Q: How can a nanobody grip a site where exposed aromatic and methionine side chains lie among charged, polar loops? The target is a Flavobacterium protein with an Activator of Hsp90 ATPase homologue 1/2-like C-terminal domain.

Target: MITVQNTIHASIDKVWDFWTLPEHIKKWNIAIDDWFTQEVDNDLSEGGKFKYKMSKKDGSLSFDFEGIYTKVENLSLIEYRLDDNRTGKVSFEHNGNTVKITETFEPTKQDSESMQEKWCQTVIDNLKKYVENN

Starting nanobody: EVQLVESGGGLVQPGGSLTLSCAASGFTDDFRVAAWYRQAPGKKRELVAGILMLAIIGYMDSVKGRFTISRDNAKNSVYLQMNSLRAEDTAVYYCATEDLLIQGAPIVWGQGTLVTVSS

The predicted pose of the binder on its target:
Amino acid sequence: MITVQNTIHASIDKVWDFWTLPEHIKKWNIAIDDWFTQEVDNDLSEGGKFKYKMSKKDGSLSFDFEGIYTKVENLSLIEYRLDDNRTGKVSFEHNGNTVKITETFEPTKQDSESMQEKWCQTVIDNLKKYVENN
Amino acid sequence: EVQLVESGGGLVQPGGSLTLSCAASGFTDDFRVAAWYRQAPGKKRELVAGILMLAIIGYMDSVKGRFTISRDNAKNSVYLQMNSLRAEDTAVYYCATEDLLIQGAPIVWGQGTLVTVSS
Repeated sequence: MITVQNTIHASIDKVWDFWTLPEHIKKWNIAIDDWFTQEVDNDLSEGGKFKYKMSKKDGSLSFDFEGIYTKVENLSLIEYRLDDNRTGKVSFEHNGNTVKITETFEPTKQDSESMQEKWCQTVIDNLKKYVENN
Repeated sequence: EVQLVESGGGLVQPGGSLTLSCAASGFTDDFRVAAWYRQAPGKKRELVAGILMLAIIGYMDSVKGRFTISRDNAKNSVYLQMNSLRAEDTAVYYCATEDLLIQGAPIVWGQGTLVTVSS
């Protein structure tokens, strides 16, 4: 299991909305500059499906990141399972206008764990920047 | 210097299977976007399948359920398992990679391996 986290200076309601709403996911869910999240489908409920279409800006490559939610506790916890049965969870701990977001996930053996951690940490850092500047 | 060598192409009957392999050397890191493209005579090169960090995988619609891309980090290799092959899958298949850690890095291409699906 790999864990990434950051502390975001914003209300829990704002952080939750920015994590979960497709219009916001498109803005922060990217780890490299040449790529963007083109489409987001997000059925945020237990048994609901999500699909993020991740595309190179030049149109040469496009991938779907897909899974199913296994648990959703409003403003507190999201658990998910990917199409290859790897699992992950996102917890939200808040105190006033500060939210500690923690994502713990099962790594793939196809990539080094250190680079998977770096990729996911970059995404969480992008979320922090986006939330705090909007 | 990153170099890519494809293998596994050949002649196969409709409904048959082939496994394509792409051996990579010269990586400073085992993190790459890896993809298989194909180009039939007189057609544009098209993306067939790709694998990104965290095993985020994409397929063109016409190969979903028939083709499987995978990566073996220990062997610096990328594979394309092609099942239920059809005549329209006939093409030269190219392996391609991109270094995710270097913004603007050029796509590195292999020389290609010919797949012919014919009865």

A: It has to cover the greasy surface while leaving polar groups with partners or water. All structures and outcomes here are computed predictions, not measurements. Numbering is sequential along each chain, and substitutions always belong to the binder.

Q: In CDR1, binder F31 rests on target M115. How does F31→P affect the starting design?

A: It probably outperforms the start, and becomes the running best. Proline touches target M115, K118 and W119, while binder D29 gains hydrogen bonds to target S112 and S114. The ring may help seat this loop.

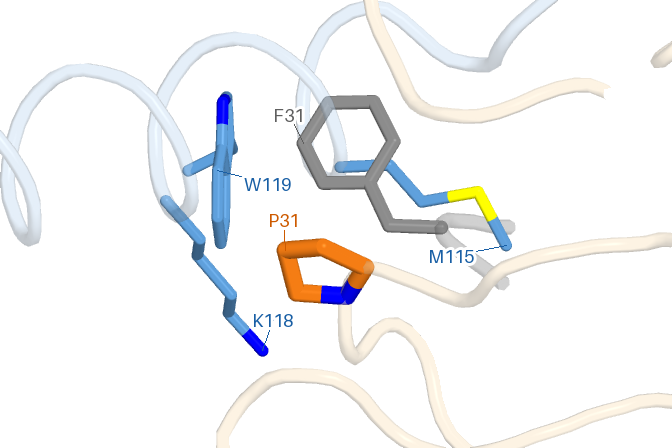
F31→P beside target M115, K118 and W119, with the old side chain overlaid in gray, the new one orange and the target blue. Here and below, any dashes link polar atoms that lie close in one sampled model; some don't hold up in repeat predictions, and the text doesn't count them.

Q: In CDR3, binder Q103 lies against target D33. How does Q103→K compare?

A: Predicted affinity closely matches the running best, which stands. Lysine keeps that contact without forming an evident salt bridge.

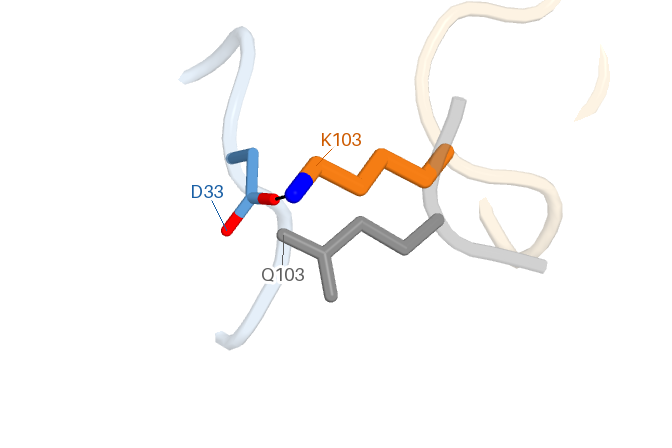
Q103→K beside target D33.

Q: In CDR2, binder L52 contacts target M54 and F63. Does L52→Q gain or lose affinity?

A: Neither, by prediction, so leucine stays. Glutamine still meets target F63, which may be enough here.

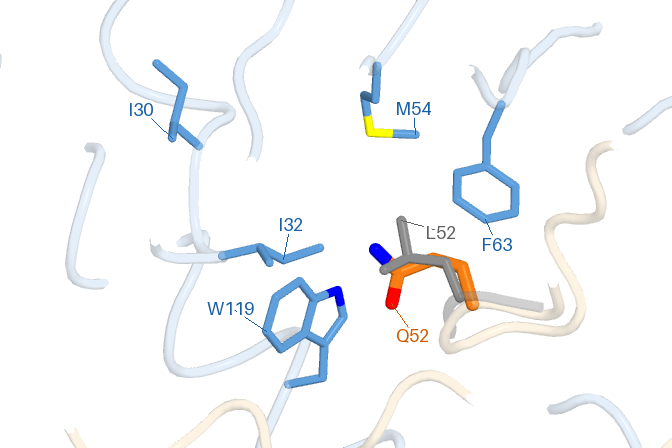
L52→Q with target M54, F63 and W119.

Q: Binder D29 bonds to target S112 and S114, P31 meets the target's M115 helix, and CDR2's L54 touches target R86, F105, Q116 and C120. Binder G104 has no steady partner. How do D29→L, P31→F, L54→G and G104→N look together?

A: Very poor: modelled binding deteriorates sharply, and the set is dropped. No reliable pose emerges. Removing the well-packed binder L54 side chain is a plausible cause, but is not isolated.

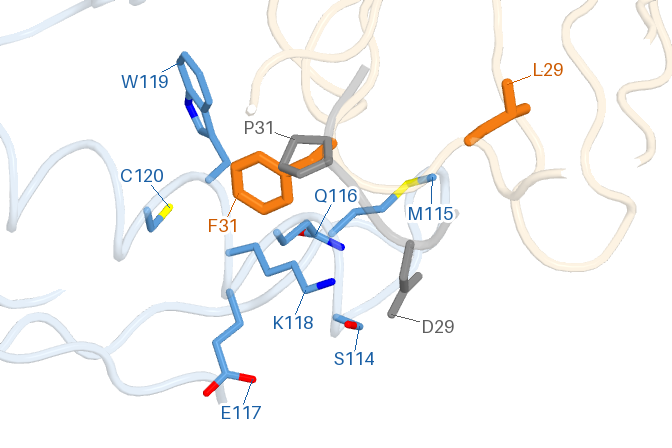
P31→F and D29→L overlaid on the earlier pose, near target M115, K118 and W119.

Q: In CDR3, binder L100 leans on target I32 and W119. What does L100→W do?

A: It probably underperforms the running best, so leucine stays. Tryptophan keeps both partners, but CDR1 and CDR2 lose contacts, suggesting that its bulk disturbs their seating.

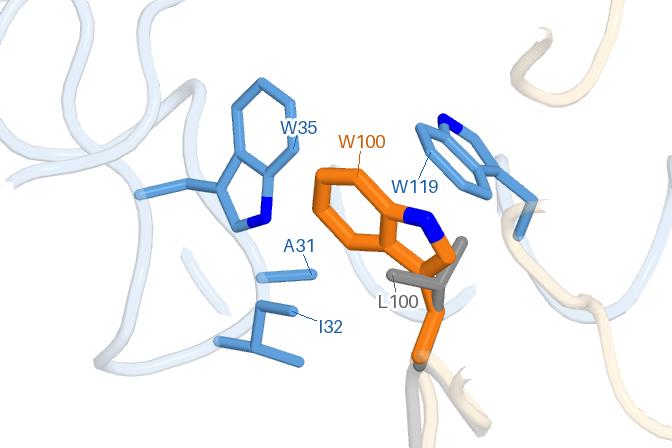
L100→W among target I32, W35 and W119.

Q: In CDR2, binder M53 touches target D111, M115, Q116 and W119. How does M53→I compare?

A: It outperforms the running best in predicted affinity and is carried forward. Its partners are unchanged, while binder Q103 gains a hydrogen bond to the target A31 backbone. Stiffer isoleucine may fill the space at less entropic cost.

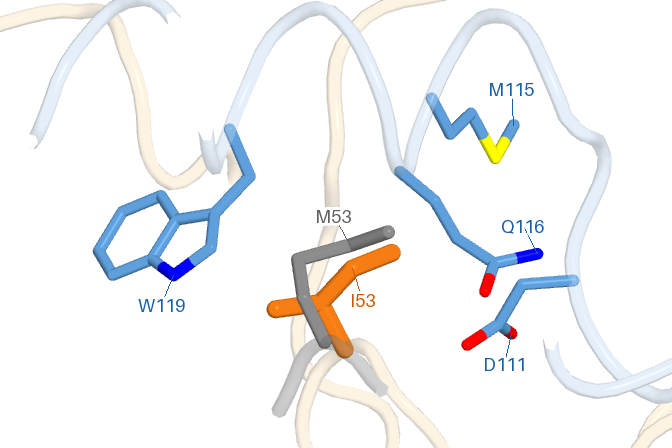
M53→I with target D111, M115, Q116 and W119.

Q: Binder D29 bonds to target S112 and S114, binder G50 and I57 graze target F63, and binder I107 grazes target K56. Do D29→E, G50→Y, I57→S and I107→L gain or lose affinity?

A: The design loses much predicted affinity and is set aside. It has no dependable pose. Tyrosine may crowd position 50, though any of the four could contribute.

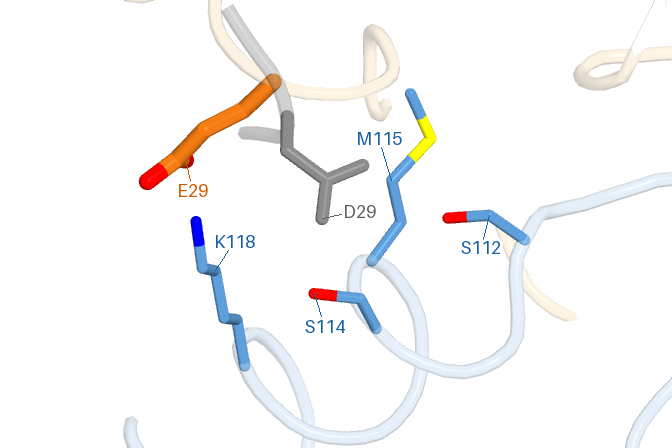
D29→E overlaid on the earlier pose, near target S112, S114, M115 and K118.

Q: In CDR2, binder G58 scarcely reaches target F63. How does G58→T look?

A: Very promising: modelled binding improves greatly, making this the running best. Threonine presses against target F63 and hydrogen-bonds to the target S62 backbone. Its methyl and hydroxyl seem to suit a strand offering both a ring and a polar backbone.

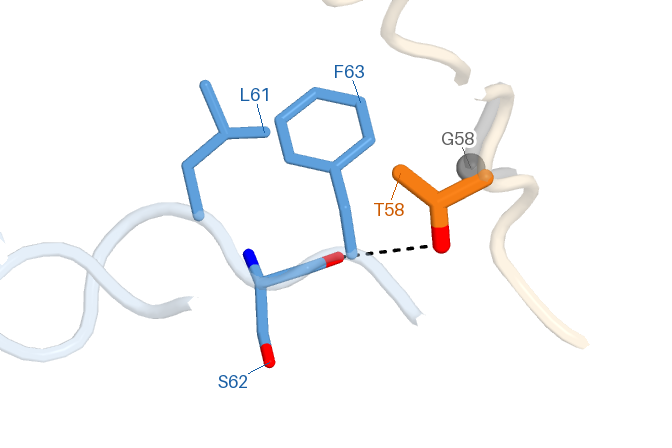
G58→T beside target L61, S62 and F63.

Q: Binder G50, also in CDR2, only brushes target F63. What is the effect of G50→V?

A: It probably underperforms the running best by a wide margin, so glycine stays. Valine reaches target L61 and F63, but binder V33, L52 and N73 each lose a contact. Added bulk may wedge the surfaces apart.

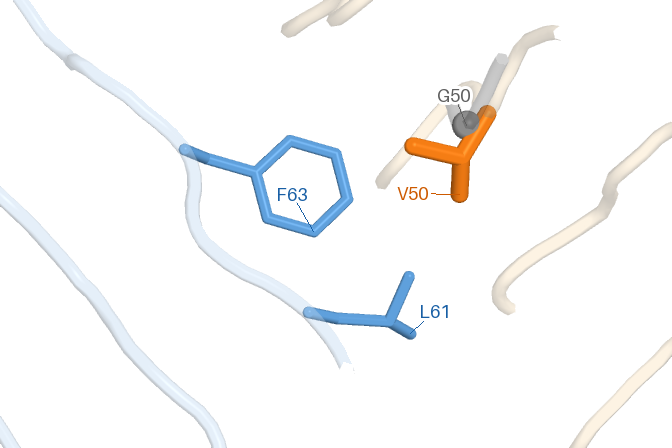
G50→V beside target L61 and F63.

Q: Binder L54 bonds through its backbone to target R86 and D111, and binder I56 covers target F63 and F65. Binder E98 pairs with target K56, while binder D99 has no steady partner. How do L54→Y, I56→V, E98→Y and D99→A compare?

A: Predicted affinity falls far short, and none is kept. Without a trustworthy pose, crowding at 54 and loss of the salt bridge remain guesses.

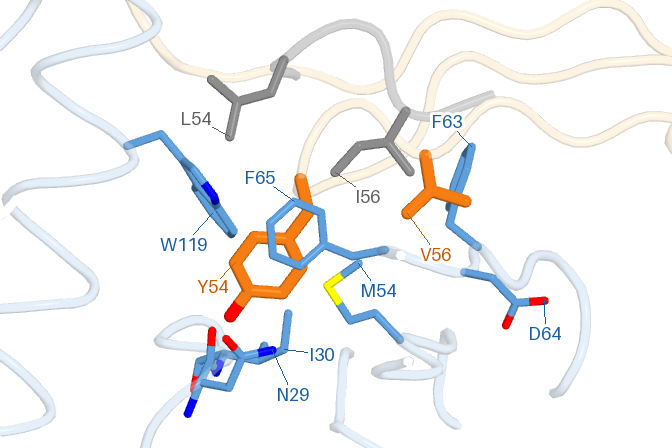
L54→Y and I56→V overlaid on the earlier pose, near target M54, F63, F65 and W119.

Q: Binder V33 and T58 touch target F63, binder L54 meets target F105, Q116 and C120, and binder L100 meets target W35 and W119. Do V33→K, L54→I, T58→V and L100→V gain or lose affinity?

A: A large loss is predicted, so the running best stands. No convincing pose results. Lysine brings charge to a greasy patch and valine lacks threonine's hydroxyl, but the effects cannot be separated.

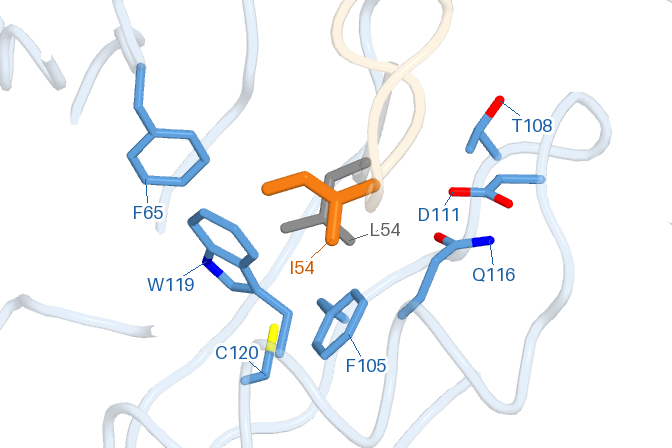
L54→I among target F105, Q116, W119 and C120.

Q: Binder T28 skims target M115, G50 skims target F63, L52 contacts target M54 and F63, and I53 sits against the target's M115 helix. How do T28→K, G50→A, L52→H and I53→L look?

A: Very poor: computed binding deteriorates steeply, and all are discarded. The pose is uncertain, so contacts offer no explanation.

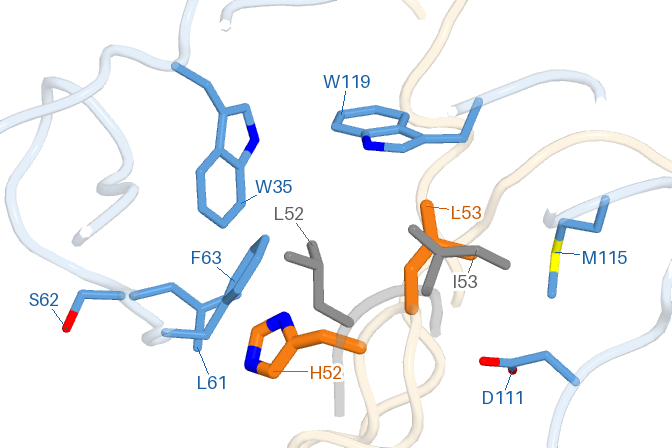
I53→L and L52→H with target F63, D111, M115 and W119.

Q: In CDR2, binder I56 lies on target F63 and F65. How does I56→W affect the design?

A: It probably underperforms the running best badly, so isoleucine stays. Tryptophan adds target M54, but hydrogen bonds to the target backbone at Q110 and A31 disappear. The larger ring may compromise the fit elsewhere.

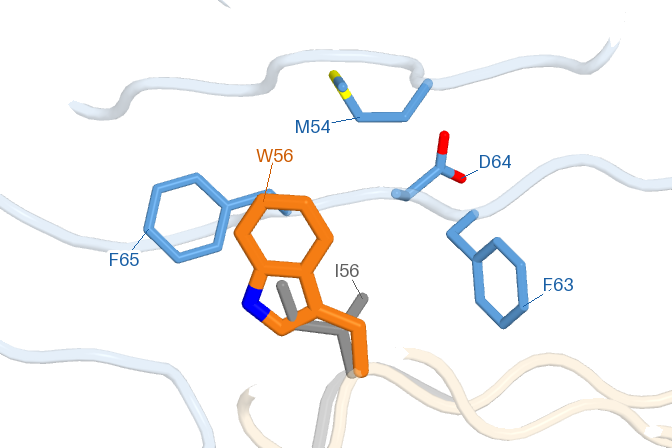
I56→W beside target M54, F63 and F65.

Q: Binder I56, I57 and T58 lie along target F63, and binder L100 touches target W35 and W119. How do I56→W, I57→M, T58→S and L100→G compare?

A: Predicted affinity falls short, and the set is not kept. Tryptophan spreads over the target strands, methionine makes a backbone bond with target D64, and serine preserves threonine's contacts. Glycine has no steady partner and binder P31 loses its packing, which may outweigh those gains.

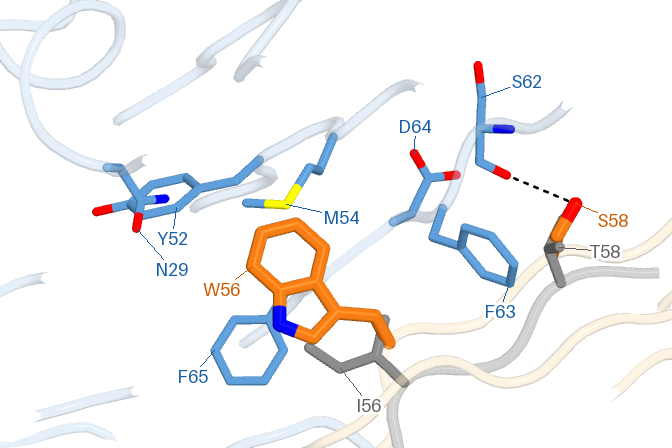
I56→W and T58→S with target Y52, M54, S62, F63 and F65.

Q: In CDR3, binder L101 rests on target K118 and T122. Does L101→G gain or lose affinity?

A: It loses predicted affinity, so leucine stays. Glycine merely grazes target I32, and binder D30 and P31 let go of target K118. Leucine may help hold CDR1 against the helix.

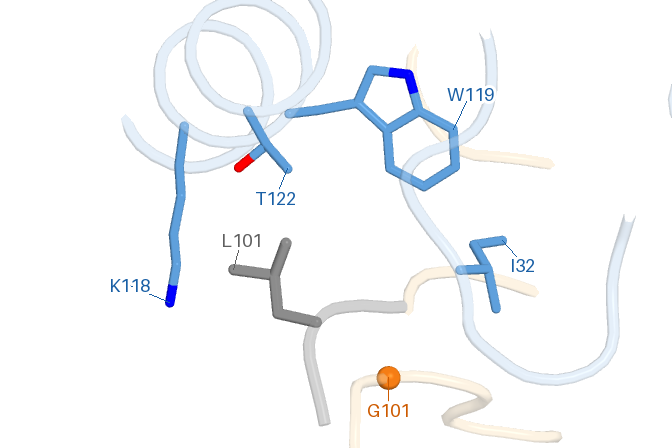
L101→G with target I32, K118, W119 and T122.

Q: Binder I51 brushes target F63 and Q110, I53 meets the target's M115 helix, A55 touches target T108, and I102 grazes target I32. How do I51→R, I53→M, A55→I and I102→V look?

A: Very poor: modelled binding deteriorates greatly, and none is retained. The pose shifts, with arginine pairing with target D111 and methionine moving toward target I30, A31 and I32. New salt bridges apparently cannot repay the disrupted packing.

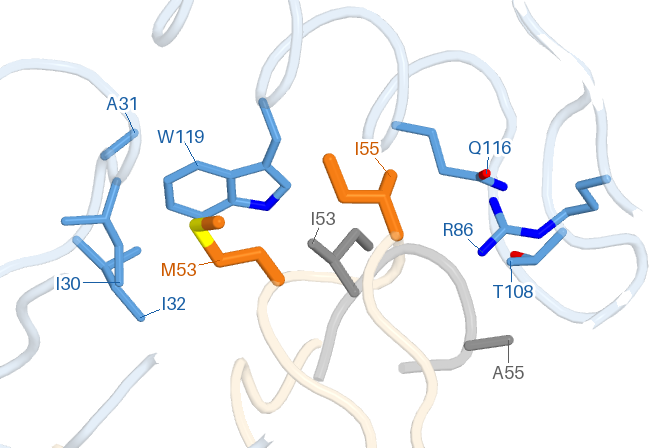
I53→M and A55→I with target I32, R86, Q116 and W119.

Q: Binder D29 now skims target M115 and K118, and binder P31 touches target K118 and W119. Binder I57 grazes target F63, and binder Q103 bonds to the target backbone at A31 and D33. What do D29→L, P31→F, I57→A and Q103→K do?

A: This design probably outperforms the running best, and replaces it. Phenylalanine covers target M115, K118 and W119, lysine touches target D33, alanine still grazes target F63, and leucine has no steady partner. No single substitution earns the credit, though the preference at 31 may depend on its neighbours.

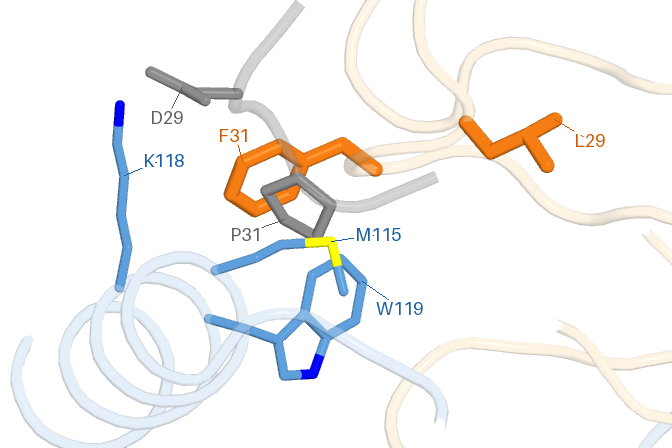
P31→F and D29→L near target M115, K118 and W119.

Q: Which design ranks best overall?

A: That one, predicted to bind far better than the start. It carries D29→L, M53→I, I57→A, G58→T and Q103→K, with binder F31 restored.

Final nanobody: EVQLVESGGGLVQPGGSLTLSCAASGFTLDFRVAAWYRQAPGKKRELVAGILILAIATYMDSVKGRFTISRDNAKNSVYLQMNSLRAEDTAVYYCATEDLLIKGAPIVWGQGTLVTVSS

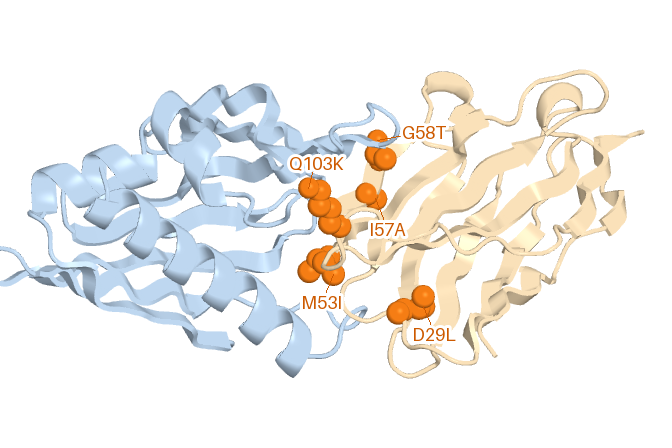
The final complex, with the target pale blue, the binder pale orange and side chains differing from the start as orange spheres.

Q: What does this target want from a binder?

A: The predictions favor closely fitted, medium-sized hydrophobic side chains: binder I53 against target M115 and W119, binder I56 on target F63 and F65, and leucines at binder 100 and 101. At binder 58 they favor threonine, which combines packing with a hydrogen bond to the target backbone. Binder 31 can present proline or phenylalanine to the helix, depending on context, while 52 tolerates glutamine and 103 lysine.

Binder L54 and the salt bridges from binder R71 and E98 to target D111 and K56 also support the modelled interface, though none is varied alone. The predictions argue against adding bulk at binder G50, placing tryptophan at 56 or 100, or reducing 101 to glycine. Extra local contact tends not to pay when it unseats the other loops.